How can a small protein hold on to a surface that mixes strand backbone, which needs hydrogen bonds, with oily side chains that favor burial and charged ones that favor water? That is the problem posed by the target here, an HTH LytTR-type domain-containing protein from Eubacteriales.

Target sequence: MDVEIRLDATRRKPRFIIETAEMTPELTRLFQQLTARAAIPIIGYQQDKAFPLQQDSLVRVWAANGHVYAATETDEFLLRQRLWELEERLDSHHFIRISNSEIINLRRVIAFDLSLTGTICVSLQGGQISYVSRRYVRTIRQALGL

The starting design is an 84-residue minibinder: GSDVKIIFEFPTYGKLDELLELFNAQIEFGRLFREGKPENLKRMMELYSRIEKLAKKMPEDQRRYIYMVFYLAMKGANVTITIR

All structures and binding outcomes here come from computation, not measurement. Each variant edits the binder and is compared with the baseline, the best design so far.

## T80S

Binder Thr80, in the second strand, makes backbone hydrogen bonds with target Val3 and Ile5. Which way, if any, does T80S move binding?

Neither way, in the prediction, so the baseline stays. Serine keeps the same bonds, which probably have little need of threonine's methyl group.

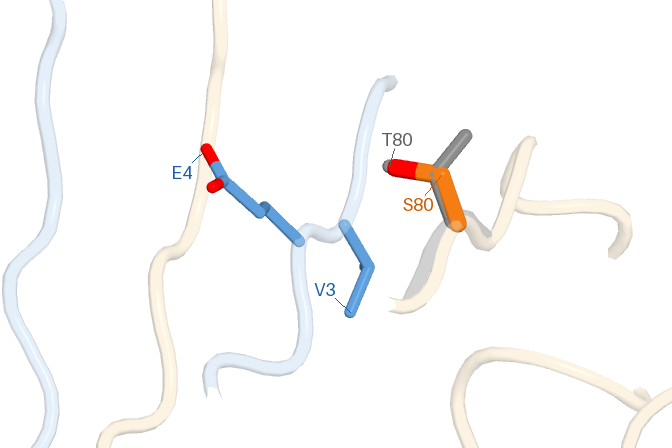
T80S beside target Val3 and Glu4, with the old side chain gray, the new one orange and target residues blue. Only one of the repeated predictions is pictured each time, with dashes for its possible hydrogen bonds; the text counts only contacts that most of the models share.

## R64E

Binder Arg64, in the third helix, hydrogen-bonds to the backbone of target Thr35 and touches Ala38. Does R64E reduce binding?

No, predicted binding holds, and the baseline is unchanged. Glutamate keeps the Ala38 contact but loses the hydrogen bond, suggesting that this bond contributes little.

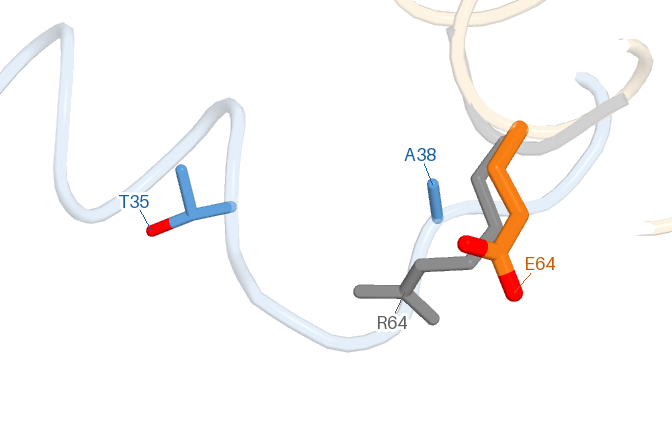
R64E with target Thr35 and Ala38.

## V79L

Binder Val79, in the second strand, rests against target Val3 and Ile5. Does V79L make the binder stickier?

No, it is modelled as about equally sticky, and the edit is dropped. Leucine meets the same partners, so this oily patch seems to accept either size.

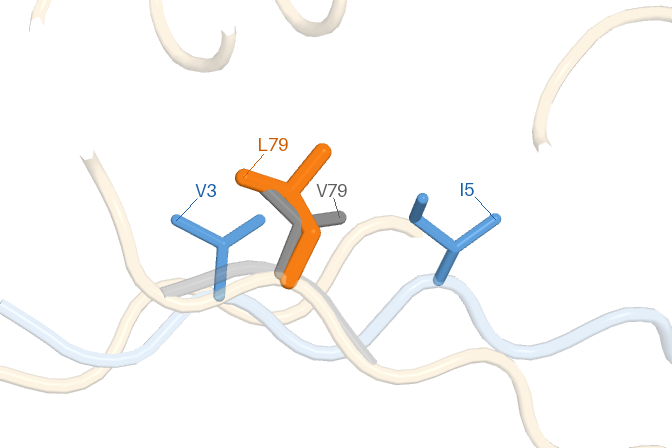
V79L with target Val3 and Ile5.

## T80H

Binder Thr80 pairs with target Val3 and Ile5 through its backbone. Would you expect T80H to push affinity up or down?

Neither, the prediction suggests, so threonine stays. Histidine adds a hydrogen bond to the target's Val3 backbone and touches Glu4, but contacts lost elsewhere may offset this. As with serine, backbone pairing appears to be what counts.

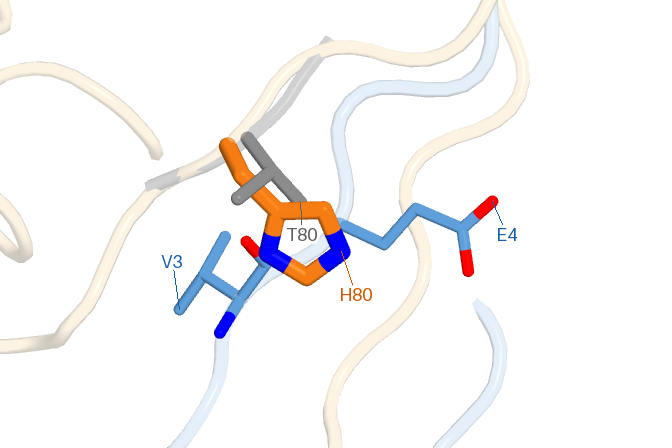
T80H with target Val3 and Glu4.

## E52Y

Binder Glu52, in the second helix, touches target Ile40 and forms a salt bridge with Arg89, but lies near the like-charged Glu85. In which direction does E52Y shift binding?

No real shift is predicted, and the baseline stands. Tyrosine lies against target Ile40 and Arg89, while binder Tyr48 loses its hydrogen bond to that arginine. Relief from repulsion may balance the lost attractions.

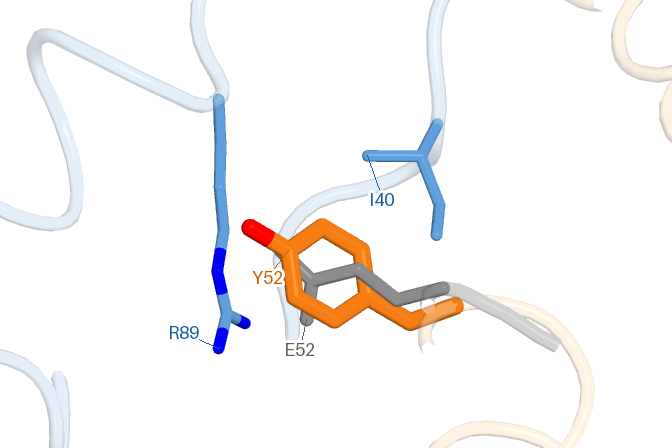
E52Y with target Ile40 and Arg89.

## L41I

Binder Leu41, in the second helix, contacts target Tyr45 and Asp48. Does L41I weaken binding?

No, computed binding is much the same, and leucine remains. Isoleucine keeps those partners and also reaches target Lys49, apparently doing the same job with different branching.

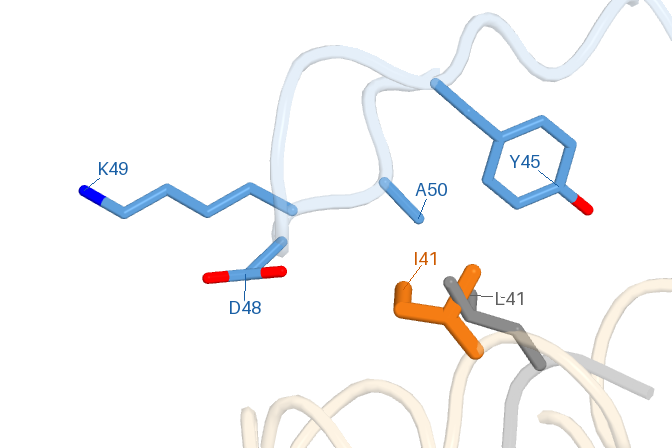
L41I with target Tyr45, Asp48, Lys49 and Ala50.

## F33L+Q62N

Binder Phe33, in the first helix, lies against target Ala50, Phe51 and Pro52. Binder Gln62, in the third, only grazes target Pro14. Does F33L+Q62N make a stickier binder?

Yes, it is predicted to be stickier and becomes the baseline. Leucine keeps target Ala50 and Pro52 but gives up Phe51, while asparagine still only brushes Pro14. These contacts do not explain the gain, and neither edit can be credited alone.

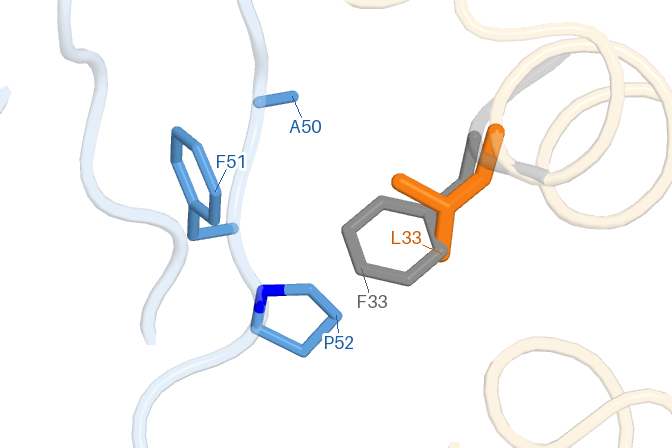
F33L with target Ala50, Phe51 and Pro52.

## A77M

Binder Ala77, in the loop before the second strand, scarcely reaches target Met1 and Val3. Do you think A77M raises or lowers affinity?

Predicted affinity stays level, so the edit is left behind. Methionine settles against target Met1, Val3 and Leu30, but binder Met68 loses target Phe16 and binder Met74 loses target Ile43. The changes may cancel.

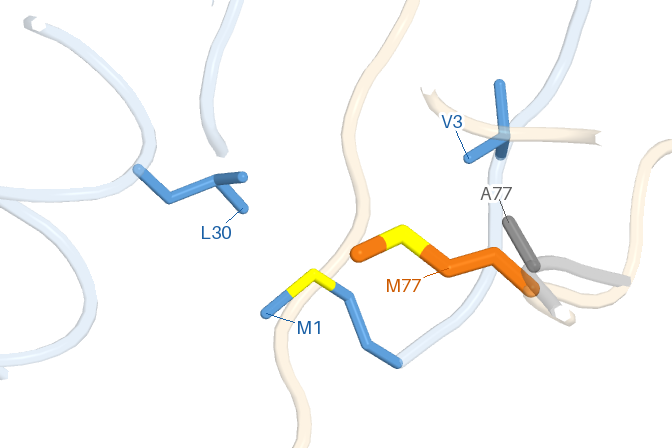
A77M with target Met1, Val3 and Leu30.

## F10W+T82Q

Binder Phe10, in the first strand, touches target Ile5 and Leu7 and pairs with the backbone of Arg6 and Asp8. Binder Thr82, in the second, hydrogen-bonds to target Glu4 and pairs with Ile5 and Leu7. Which way does binding go with F10W+T82Q?

It shows no clear computed change, and neither edit is kept. Tryptophan loses target Ile5, while glutamine keeps the bond to Glu4 and adds packing against it. Backbone pairing survives at both positions, which may explain the tolerance.

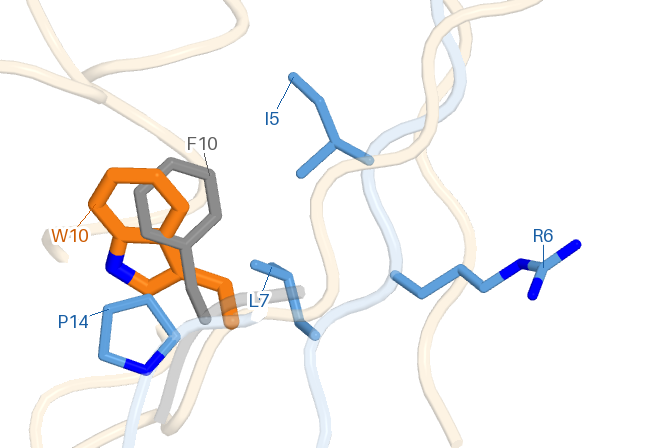
F10W with target Ile5, Arg6, Leu7 and Pro14.

## D61N

Binder Asp61, in the third helix, leans on target Pro14. Does D61N reduce binding?

No, binding is expected to hold, and the baseline stays. Neutral asparagine hardly meets the proline, so neither the charge nor that contact seems essential.

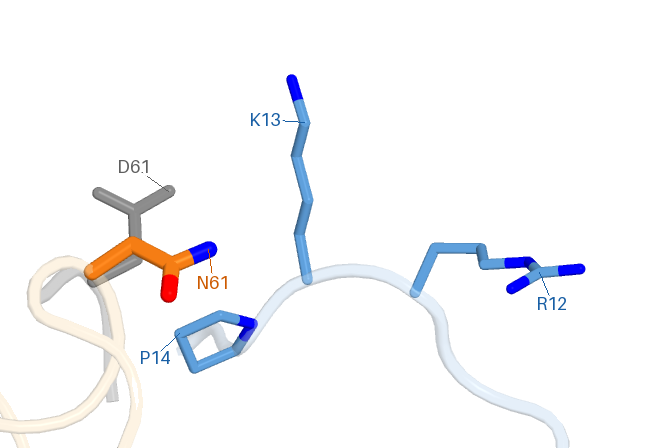
D61N with target Arg12, Lys13 and Pro14.

## K5R+N78D

Binder Lys5, in the first strand, touches target Asp2 and forms a salt bridge with Glu4, close to the like-charged Arg6. Binder Asn78, in the second, hydrogen-bonds to target Asp2. Is the binder stickier with K5R+N78D?

No, it is predicted to stick about equally, and both edits are dropped. Arginine adds a salt bridge to target Glu19, whereas aspartate trades the hydrogen bond for a like charge beside Asp2. The effects may cancel, or both may be small.

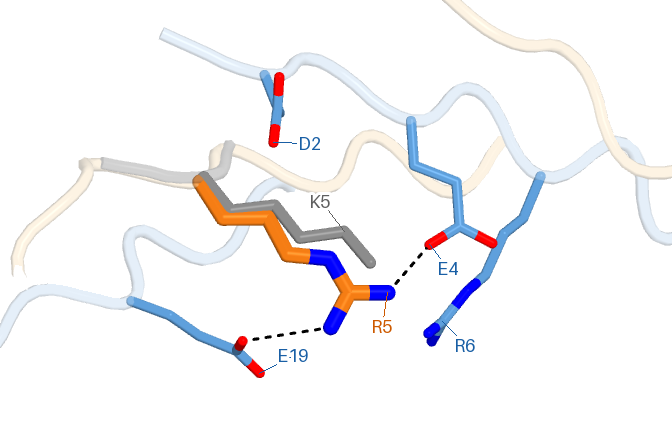
K5R with target Asp2, Glu4, Arg6 and Glu19.

## R64S

In the baseline, binder Arg64 still hydrogen-bonds to the backbone of target Thr35. Would you guess that R64S sends affinity up or down?

Neither, by the prediction, so arginine remains. Serine loses the bond and only skims target Ala38. Together with R64E, this suggests an undemanding position.

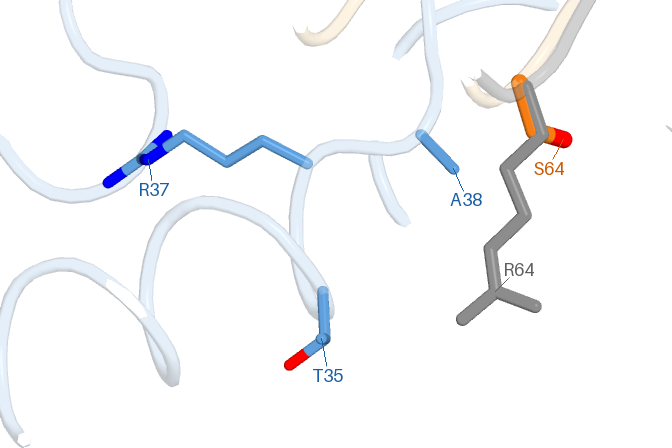
R64S with target Thr35, Arg37 and Ala38.

## M74L

Binder Met74, in the third helix, nestles against target Pro41, Ile43 and Pro52. Which way, if any, does M74L move binding?

Predicted binding improves, and this variant becomes the baseline. Leucine keeps the same partners, while binder Pro38 regains target Asp48 and binder Leu41 reaches target Lys49. Being less flexible than methionine, leucine may fill this hydrophobic patch with less loss of freedom.

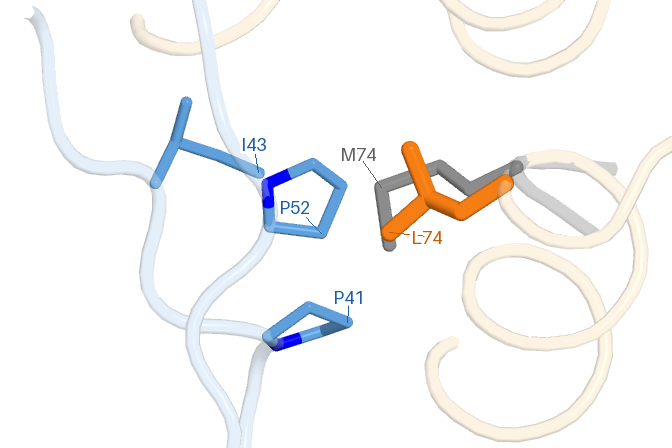
M74L with target Pro41, Ile43 and Pro52.

## I7V

Binder Ile7, in the first strand, contacts target Arg6 and Glu19 and pairs with the backbone of Ile17. Does I7V weaken binding?

No, modelled binding holds, and the baseline is unchanged. The shorter valine loses target Glu19 but preserves the Arg6 contact and the pairing, which probably matter more.

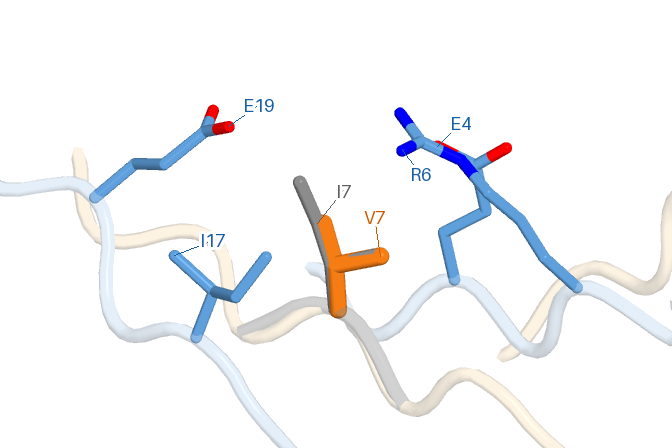
I7V with target Glu4, Arg6, Ile17 and Glu19.

## L74V

Binder Leu74 now sits against target Pro41, Ile43 and Pro52. Does L74V make the binder stickier?

No, it is computed to be about as sticky, so leucine stays. Valine retains only Pro52, yet pays no clear penalty. Leucine's advantage over methionine may therefore owe more to a compact, branched shape than to reach.

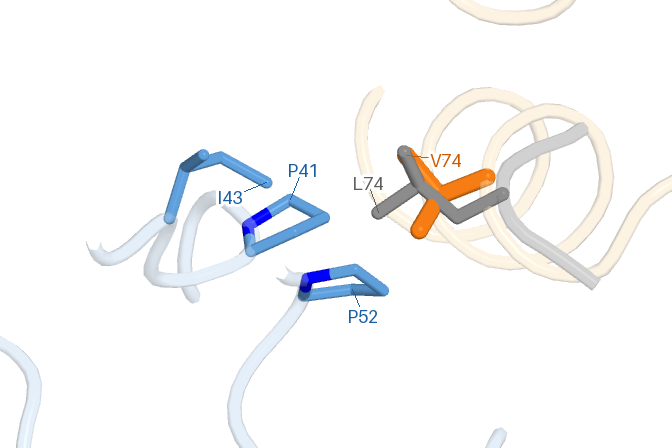
L74V with target Pro41, Ile43 and Pro52.

## G36Y

Binder Gly36, in the loop between the first two helices, has no lasting contact with the target. In your view, does G36Y push affinity up or down?

Down, in the prediction, so glycine is retained. Tyrosine reaches target Tyr45, Asp48, Lys49 and Ala50, but binder Pro38 and Met44 lose their respective contacts with target Asp48 and Ala50. The ring may displace these neighbors, or the loop may need glycine's backbone freedom.

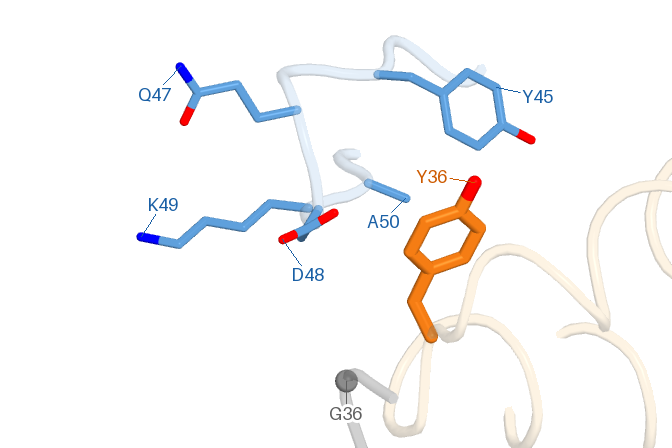
G36Y with target Tyr45, Gln47, Asp48, Lys49 and Ala50.

## S49D

Binder Ser49, in the second helix, has no consistent partner on the target. In which direction does S49D shift binding?

Upward: predicted binding improves, and the edit joins the baseline. Aspartate forms a salt bridge with target Arg80. The likely benefit is a new attraction gained without giving up an existing contact.

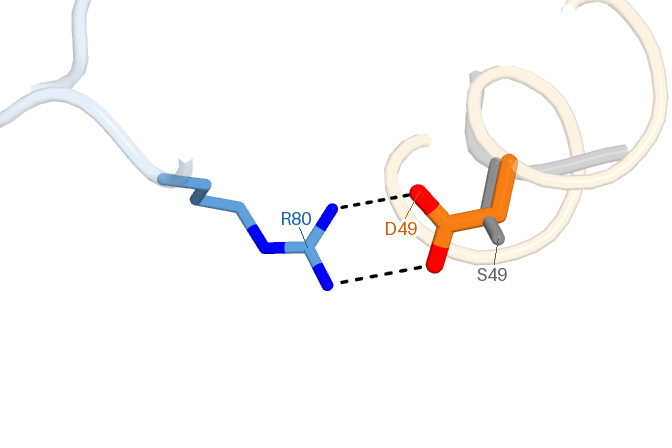
S49D with target Arg80.

## What the predictions favor

The best design carries F33L+S49D+Q62N+M74L and is predicted to bind far better than the start, with a confidently modelled interface.

Its sequence is: GSDVKIIFEFPTYGKLDELLELFNAQIEFGRLLREGKPENLKRMMELYDRIEKLAKKMPEDNRRYIYMVFYLALKGANVTITIR

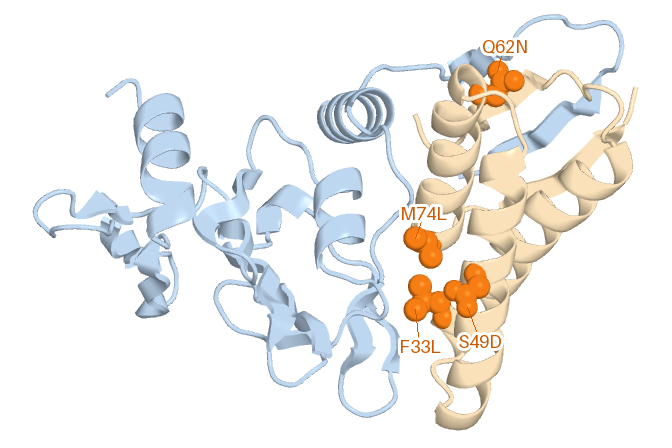
The final complex, with the target pale blue, the binder pale orange and side chains that differ from the start shown as orange spheres.

The predictions favor a binder whose strands, at positions 4–10 and 78–82, pair with the target's backbone. Around that pairing, hydrophobic binder residues Phe8, Phe10, Phe23, Val79 and Ile81 cover target Val3, Ile5 and Leu7, while binder Met68, Tyr71 and Leu72 meet target Leu34. Binder Tyr48, Tyr67 and Phe70 supply aromatic rings around target Ile40. Most of these positions are never edited, so their importance is inferred from the structures.

Near target Pro41, Ile43 and Pro52, a branched hydrophobic residue is favored over methionine at binder position 74. Leucine at nearby position 33 is favored together with asparagine at 62. Acidic side chains suit the target's arginines: binder Asp49 pairs with Arg80, and binder Glu9 with Arg6, Arg11 and Arg15. Not every salt bridge is needed, since binder position 52 also accepts tyrosine, and positions 61, 64 and 80 likewise tolerate the edits tried.

The predictions argue against a bulky ring at binder position 36, and show no reward for added contacts that come at the expense of existing ones. They favor intact strand pairing, a small residue in that loop, compact hydrophobic packing at position 74 and a negative charge facing target Arg80.